The target was 3-ketoacyl-ACP reductase from the Terrabacteria group, with this sequence: MKKVAIITGSATGLGKQTAIALAKAGNQVVINYVHSQAAAEETAGLIQAKYEVDTLIVQGDMRQIDDVQRLVSETKARFGRIDILVHNAGPFIKEQKKLSEYDLSDWQSMIDGNLNSYFYLLHAVLPEMIKNQWGRIVMLGFEKVGNAPAWRYRSAYAASKSGAASLTRTVALEEAENGITVNMVCPGDIKGAFKEMTIKEAMQVPFEGKRRPGVGEDIARTIAFLCDEQSDYLTGSIIEVTGGKEVLAKRNQR

The starting design was an 83-residue minibinder: NKEIEELLEKAFDNLDRVEDLVEELPPEKVDDELYMKVKKLMFKSLKPLPPEEKIKVLKEAIKEQEKAIEKYEKILEEVKKKN

Structure prediction before any mutation:
């Protein structure tokens, strides 16, 4: 029986490449989106055209617990199981604001989208995974998140992801005996257009220096490796996929 | 090729702005057709093409990105005025 993967925020970007990578590995995939139905349908269509797996598209905002519950119930109704959760959806405030300039809704939106949503999803999927004695859970983080680093102007986001890193390690410890792994993947600075690019395509893009740009497939293939059946010993890890570059230090400079 | 590098930089910056605007808009206000066109042209511009064709595709991508930015900024202003 094919495994079933939920990838949040998977109509576009890193989530799209992750859905493709998990479909390539033979998983049925659930594509979640908030904003673009056309992007979700295109991603599903690409997967269905190339791989012998089924897809499901569910519109929903993971900040809303009812949307999370519906995502899980529709997945179970369609496929009868949930095996893989990749929580890729998460808001980010690009405006450079000190904590003193955040209003309450900014804070709440970041906590809800990056931390509370992770709890909602974990709480909804863990019972099925425990019953089945098998699960793969991957959360997206940022560079050095496991050390709760300073990130100038990103107070709510960094706090929420640091909490998510602790939650990742905690659930990994709690559920290892049940055949469930929980890990975090921390992308480096991947420019918007490269998020949906393959490594082969990246080698053909003009790029300064000796290295190609980092692309969505760099992240997606790492996630797919963590979700493989033989990856059962790899749990509680926070894995940076950055090309060896120190992005956070540059972002903290004035 | 310096012209191609400059056009790529502008196209990347514009695409980032389009993505930001899409995230800020209410989902029902996103023009999906325009958004998908912007994405497809940007992806096409990154493929291996003869230099003259790459410049042409990049200029077309930038034109559609600027059209999308203008449209989405107007919608966002209208949404903010009603609040």
């Amino acid at each position: 029986m094919k495994k079933v993967a939920i990838i949040t925020g998977s109509a576009t970007g890193l989530g799209k490449q992750t859905a493709i990578a998990l479909a390539k590995a033979g998983n049925q995939v659930v594509i979640n989106y908030v904003h673009s139905q056309a992007a979700a349908e295109e991603t599903a269509g690409l997967i269905q055209a190339k791989y012998e797996v089924d897809t499901l598209i569910v519109q929903g905002d993971m900040r809303q617990i009812d949307d999370v519950q519906r995502l899980v119930s529709e997945t179970k109704a369609r496929f009868g199981r949930i095996d893989i959760l990749v929580h890729n959806a998460g808001p980010f405030i690009k405006e450079q604001k000190k904590l003193s300039e955040y209003d309450l809704s900014d804070w709440q939106s970041m906590i809800d989208g990056n931390l509370n949503s992770y709890f909602y999803l974990l709480h909804a999927v863990l019972p099925e995974m425990i019953k089945n004695q098998w699960g793969r859970i991957v959360m997206l983080g940022f560079e050095k998140v496991g050390n709760a680093p300073a990130w100038r102007y990103r107070s709510a986001y960094a706090a929420s992801k640091s909490g998510a890193a602790s939650l990742t390690r905690t659930v990994a410890l709690e559920e290892a005996e049940n055949g469930i792994t929980v890990n975090m993947v921390c992308p480096g600075d991947i420019k918007g257009a490269f998020k949906e690019m393959t490594i082969k395509e990246a080698m053909q893009v003009p790029f300064e220096g000796k290295r190609r740009p980092g692309v969505g497939e760099d992240i997606a293939r790492t996630i797919a490796f963590l979700c493989d059946e033989q990856s059962d010993y790899l749990t509680g890890s926070i894995i940076e996929v950055t090309g060896g570059k120190e992005v956070l230090a540059k972002r903290n400079q004035r | 090729n310096k012209e191609i590098e400059e056009l790529l930089e502008k196209a990347f910056d514009n695409l980032d702005r389009v993505e930001d605007l899409v995230e800020e808009l209410p989902p029902e206000k996103v023009d999906d057709e325009l958004y998908m066109k912007v994405k497809k042209l940007m992806f096409k511009s990154l493929k291996p093409l003869p230099p003259e064709e790459k410049i042409k595709v990049l200029k077309e991508a930038i034109k559609e990105q600027e059209k999308a930015i203008e449209k989405y900024e107007k919608i966002l202003e209208e949404v903010k005025k009603k609040n």

The site had two main patches. On one side, the target's Val34, His35 and Ser36 formed a loop leading into a helix bearing Gln37, Ala38, Ala39 and Glu42. The binder met these with Val22, Pro27 and the early part of its second helix. On the other, the target's Lys191, Ala193, Phe194, Glu196 and Met197 faced both the first and second binder helices. All structures and effects on binding described here were inferred by computation, and none was observed experimentally.

The first mutant changed Lys39 to Arg in the binder's second helix, and it scored far above the start. Lysine had formed a salt bridge with the target's Glu196. Arginine kept that bridge and also rested against the target's Thr12, despite approaching the positive Lys16 nearby. Its broad guanidinium group may have suited both packing and charge pairing, although contacts shifted elsewhere too. This became the running best.

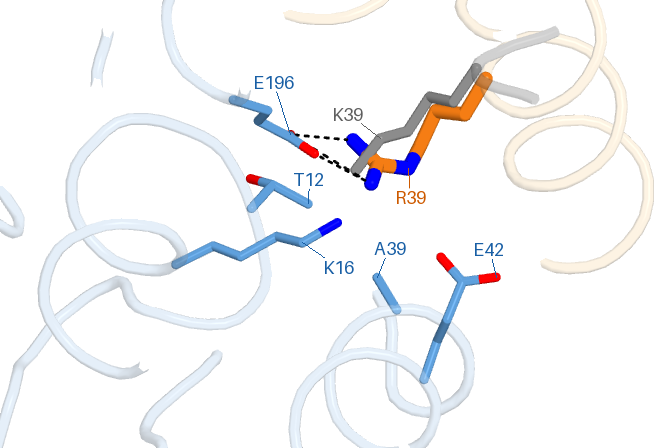
Lys39 to Arg, with the old side chain gray, the new one orange, and target residues Thr12, Lys16, Ala39, Glu42 and Glu196 blue. Dashes in these pictures mark polar contacts in a single prediction; the discussion ignores those that don't recur across predictions.

Changing Phe12 to Val in the first helix was predicted to be harmless, with no advantage. Valine touched the target's Lys191, Ala193 and Phe194, as the ring had, and added Phe207. An aromatic group therefore seemed dispensable here, but the running best kept its phenylalanine.

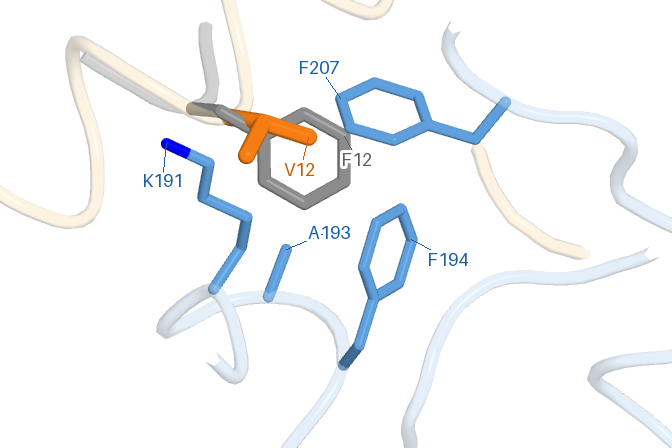
Phe12 to Val beside the target's Lys191, Ala193, Phe194 and Phe207.

A mutant combining Phe12 to Trp with Phe43 to Asp scored below the running best. Tryptophan stayed on the target's Ala193 and Phe194 while trading Lys191 for Val205. In the second helix, Phe43 had covered the target's Ala193 and Glu196, whereas aspartate gave up that packing and put a negative charge near the glutamate. Repulsion was a plausible cause, though neither change was tested alone.

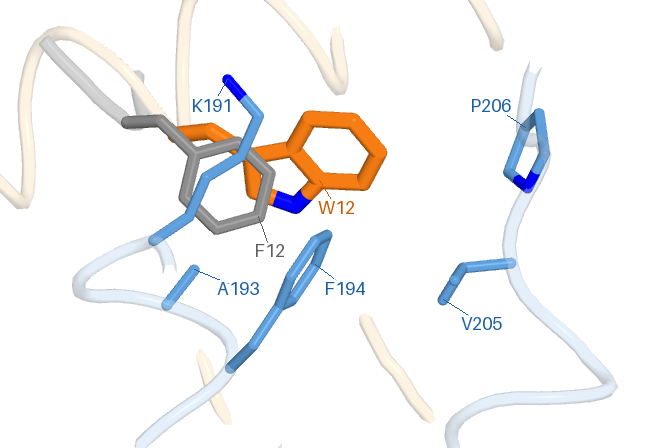
Phe12 to Trp among the target's Lys191, Ala193, Phe194, Val205 and Pro206.

Glu9 to Lys, in the first helix, scored level with the running best and was not kept. Neither side chain held a lasting contact with the target, which probably explains why reversing the charge mattered so little.

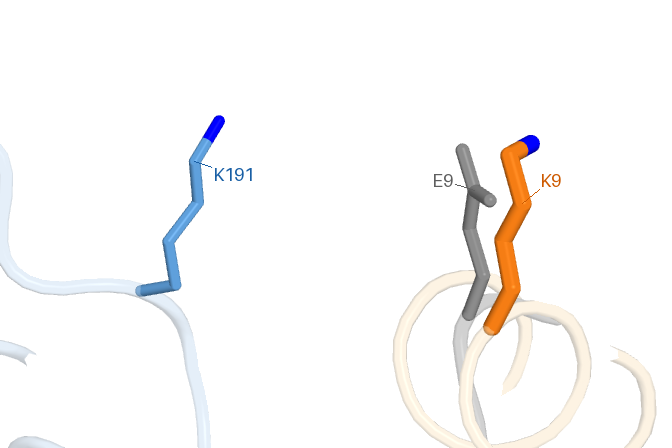
Glu9 to Lys, shown with the target's Lys191.

In the second helix, Tyr35 to Trp was predicted to be very harmful. Tyrosine had lain against the target's Ser36, but tryptophan only grazed it. The larger ring may have fitted poorly there, and new salt bridges from the binder's Arg39 and Lys40 to the target's Glu42 did not compensate.

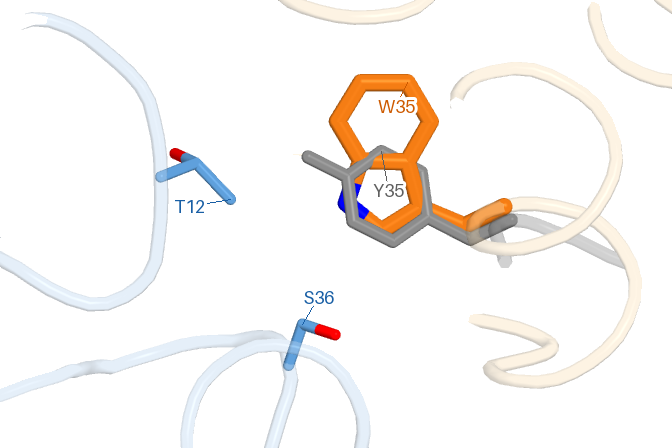
Tyr35 to Trp near the target's Thr12 and Ser36.

Lengthening Asp20 to Glu in the first helix was predicted to be harmless. The side chain still leaned on the target's Lys94 but lost its salt bridge, while the binder's Asp16 gained a backbone hydrogen bond with that lysine. Either the bridge was worth little or the new bond offset it. Asp20 stayed.

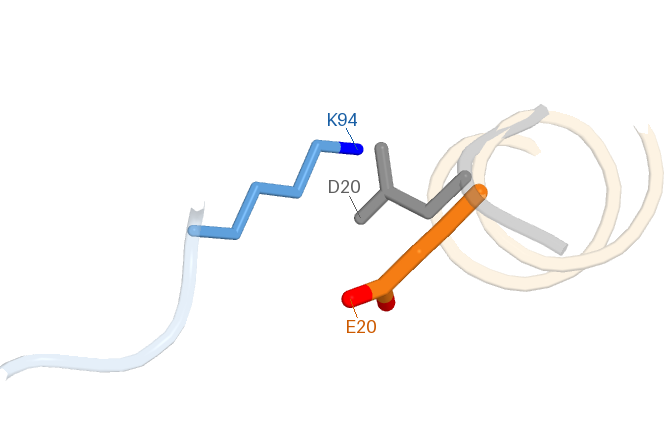
Asp20 to Glu next to the target's Lys94.

Together, Glu9 to Trp and Tyr35 to Asn scored far below the running best. The mutant could not be placed reliably on the target, leaving no new contacts to interpret. Given the earlier single changes, losing the tyrosine's packing on the target's Ser36 was the likelier cause, but the pair could not establish that.

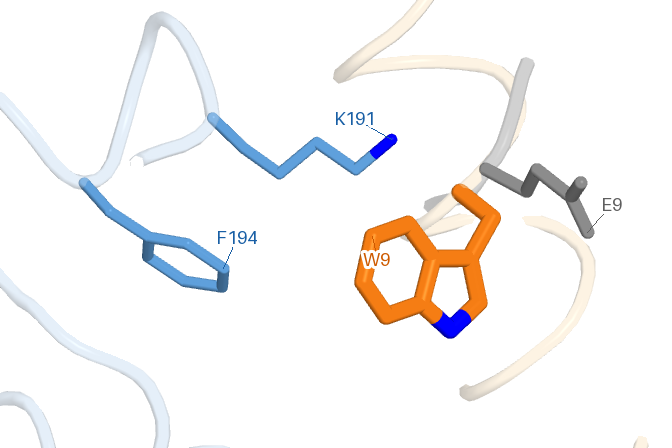
Glu9 to Trp, shown with the target's Lys191 and Phe194.

Leu15 to Tyr, in the first helix, was predicted to be helpful. Leucine had contacted the target's Ala193, and tyrosine extended over Gly192 as well. Such small residues leave the backbone exposed, which may have given a flat ring somewhere to lie. The binder also gained a hydrogen bond from Asp16 to that glycine's backbone, packing from Leu8 to the target's Pro206, and a salt bridge from Arg39 to the target's Glu42. Tyr15 joined Arg39 in the running best.

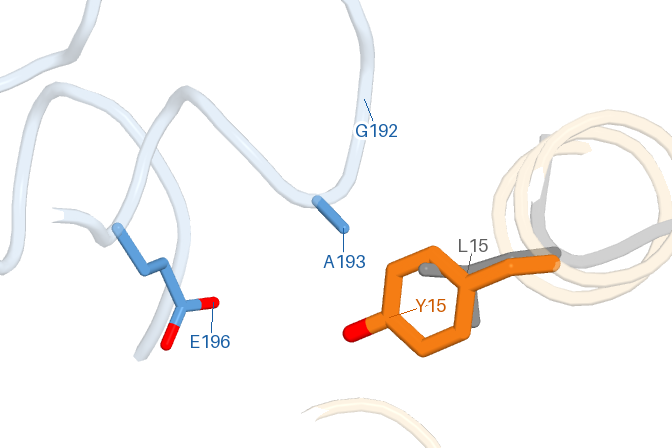
Leu15 to Tyr with the target's Gly192, Ala193 and Glu196.

With Asp32 to Leu, early in the second helix, the design scored far below the running best. Aspartate had hydrogen-bonded to the target's Ser36 and to the backbone of Gln37 and Ala38. The first turn of a helix exposes backbone NH groups that a carboxylate can cap. Leucine cannot do this, which may be why no dependable binding arrangement emerged.

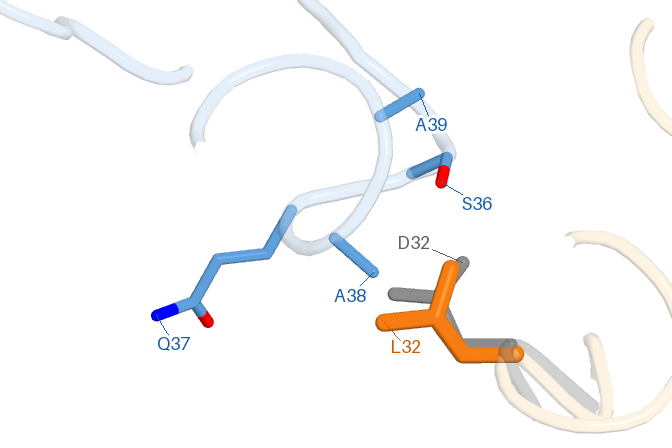
Asp32 to Leu, overlaid on the earlier design's pose, with the target's Ser36, Gln37, Ala38 and Ala39.

The next mutant paired Phe12 to Leu with Val30 to Leu and scored above the running best. Leu12 kept the target's Phe194 but let go of Lys191 and Ala193. In the binder's connecting loop, Leu30 reached the target's Ser36 in addition to the His35 that valine had touched. Fuller packing there could explain the gain, though the two effects were not separated. Both changes were carried forward.

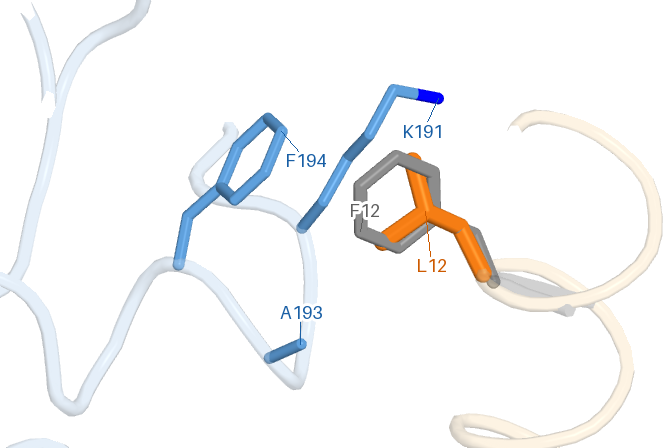
Phe12 to Leu beside the target's Lys191, Ala193 and Phe194.

In the same binder loop, Leu25 to Tyr was predicted to be harmful. Both residues made a backbone hydrogen bond with the target's His35, so the local contacts did not explain the result. The binder's Asp32 did lose its bond to the backbone of the target's Gln37, perhaps reflecting a small displacement.

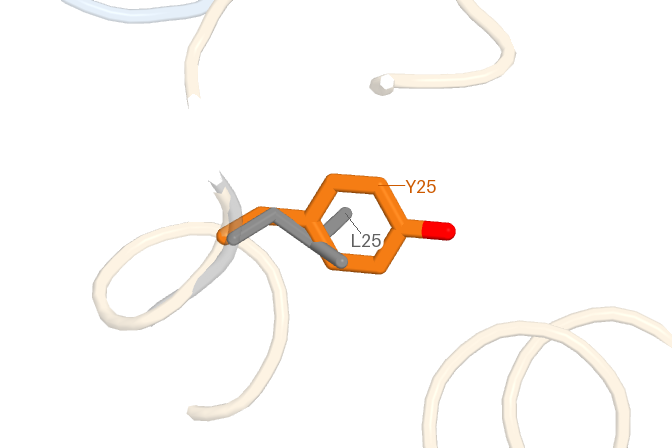
Leu25 to Tyr, with no target residue near enough to draw.

Asp32 to Phe, made alongside Pro48 to His, scored far below the running best. Pro48, in the loop after the second helix, had rested on the target's Gln204, but the mutant's placement was too uncertain to show new contacts. Like leucine, phenylalanine could not supply the aspartate's hydrogen bonds, although the histidine may also have contributed.

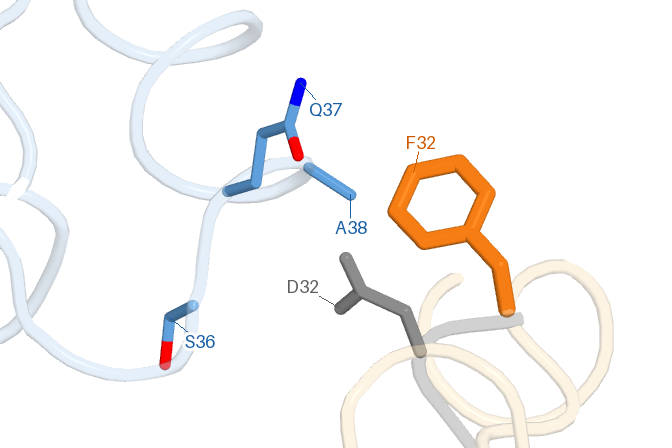
Asp32 to Phe with the target's Ser36, Gln37 and Ala38.

Changing Arg39 to Gly was predicted to be harmful. It removed both the packing on the target's Thr12 and the salt bridge with Glu196, and the binder's Glu23 lost a backbone hydrogen bond with the target's His35. Glycine also tends to destabilize helices, which may have added to the cost.

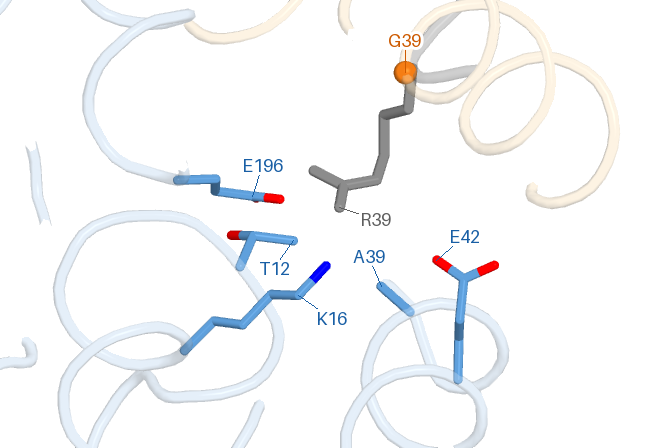
Arg39 to Gly amid the target's Thr12, Lys16, Ala39, Glu42 and Glu196.

Leu8 to Trp and Met36 to Trp, one in each interface helix, together scored below the running best. Position 8 merely exchanged a glancing contact with the target's Val205 for one with Phe194. Met36 had fitted against the target's Ala38, Ala39 and Glu42, whereas tryptophan only skimmed Ala38 and Glu42. That lost packing seemed the more likely explanation.

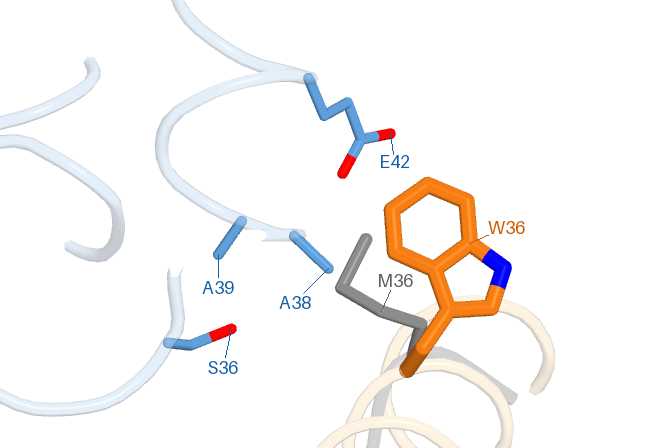
Met36 to Trp facing the target's Ser36, Ala38, Ala39 and Glu42.

A mutant carrying Glu24 to Lys and Asp32 to Glu scored about even with the running best. At the end of the first helix, Lys24 formed a salt bridge with the target's Glu95, where there had been no stable contact, though the binder's Asp20 now lay near that same negative charge. Glu32 reproduced the aspartate's hydrogen bonds, suggesting that the carboxylate mattered more than its reach. Neither change was kept.

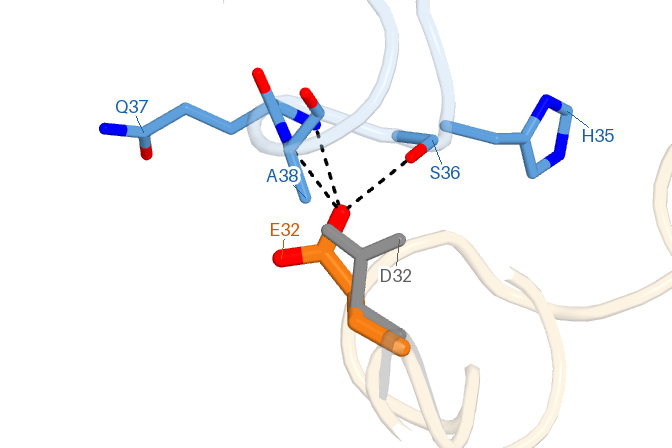
Asp32 to Glu with the target's His35, Ser36, Gln37 and Ala38.

Combining Asp20 to Glu with Met36 to Arg was predicted to be harmful. Position 20 remained against the target's Lys94, but Arg36 only brushed the target's Ala38 and formed no bridge with Glu42. Since Glu20 alone had been harmless in an earlier design, losing methionine's flexible, hydrophobic fit was the probable cause.

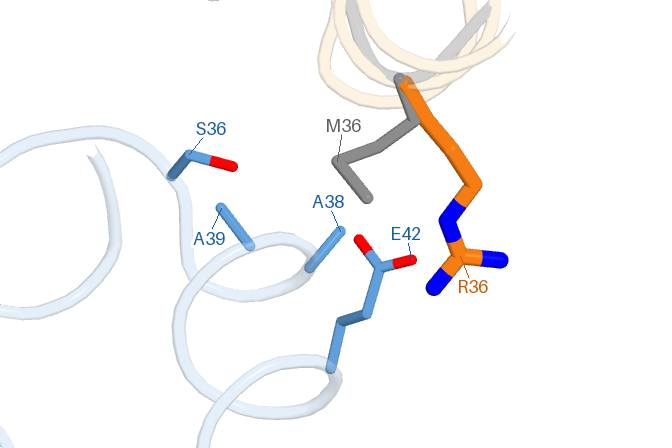
Met36 to Arg facing the target's Ser36, Ala38, Ala39 and Glu42.

Glu9 to Phe together with Asp20 to Arg scored level with the running best and was set aside. Phe9 made only a faint contact with the target's Glu208, and Arg20 lay against the target's Lys94 as aspartate had. The charge at position 20 appeared unimportant, although a new bridge from the binder's Lys47 to the target's Glu201 could have masked a cost.

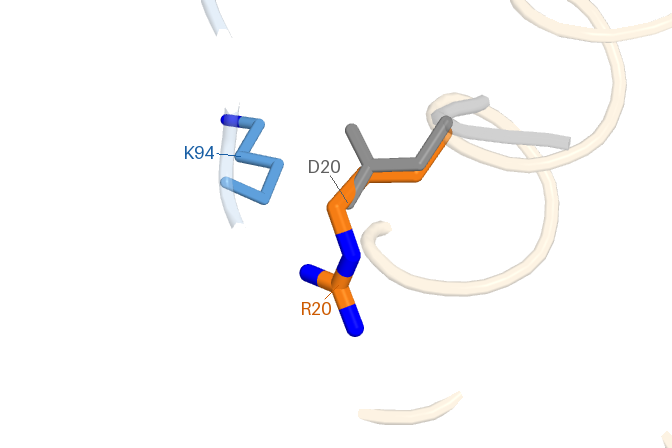
Asp20 to Arg next to the target's Lys94.

Changing both Arg39 to Met and Phe43 to Met gave a mutant that scored below the running best. The methionines kept the packing on the target's Thr12 and Ala193, respectively, but neither engaged its Glu196. The binder's Glu23 also lost its backbone bond with the target's His35. Hydrophobic contact alone seemed insufficient in this region.

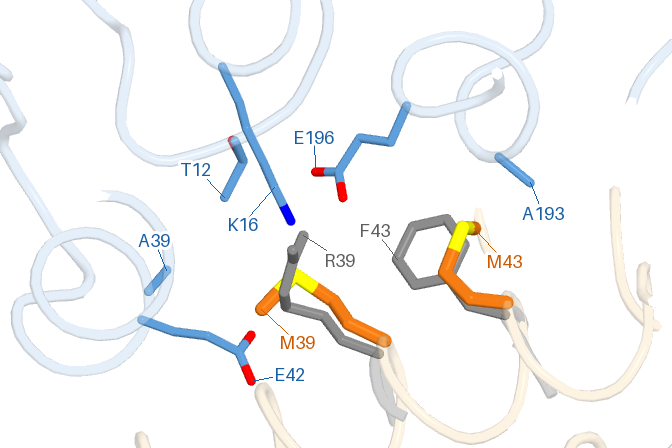
Arg39 to Met and Phe43 to Met with the target's Thr12, Lys16, Ala39, Glu42, Ala193 and Glu196.

The overall best design carried Phe12 to Leu, Leu15 to Tyr, Val30 to Leu and Lys39 to Arg. It scored far above the start, and its interface was predicted with confidence.

Its sequence was: NKEIEELLEKALDNYDRVEDLVEELPPEKLDDELYMKVRKLMFKSLKPLPPEEKIKVLKEAIKEQEKAIEKYEKILEEVKKKN

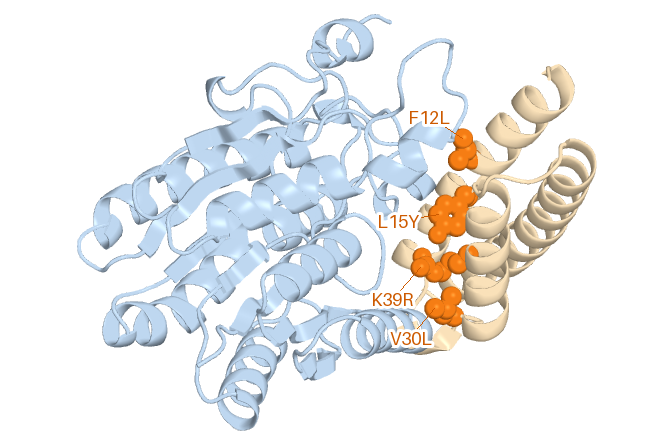
The final complex, with the target pale blue, the binder pale orange, and side chains that differ from the start as orange spheres.

Around the target's Ser36, the predictions favored a carboxylate at binder position 32 to cap the adjoining helix, supported by tyrosine at 35 and methionine at 36. Near the target's Glu196, they favored arginine at binder position 39 and phenylalanine at 43, while tyrosine at 15 suited the target's Gly192 and Ala193. Leucines at binder positions 12 and 30 were favored as a pair, and positions 9 and 20 tolerated either charge. The predictions argued against hydrophobic residues at 32, tryptophan at 35, tyrosine at 25 and giving up the salt bridge at 39. On the weaker evidence of paired changes, they also discouraged bulky or charged replacements at 36 and an acid at 43.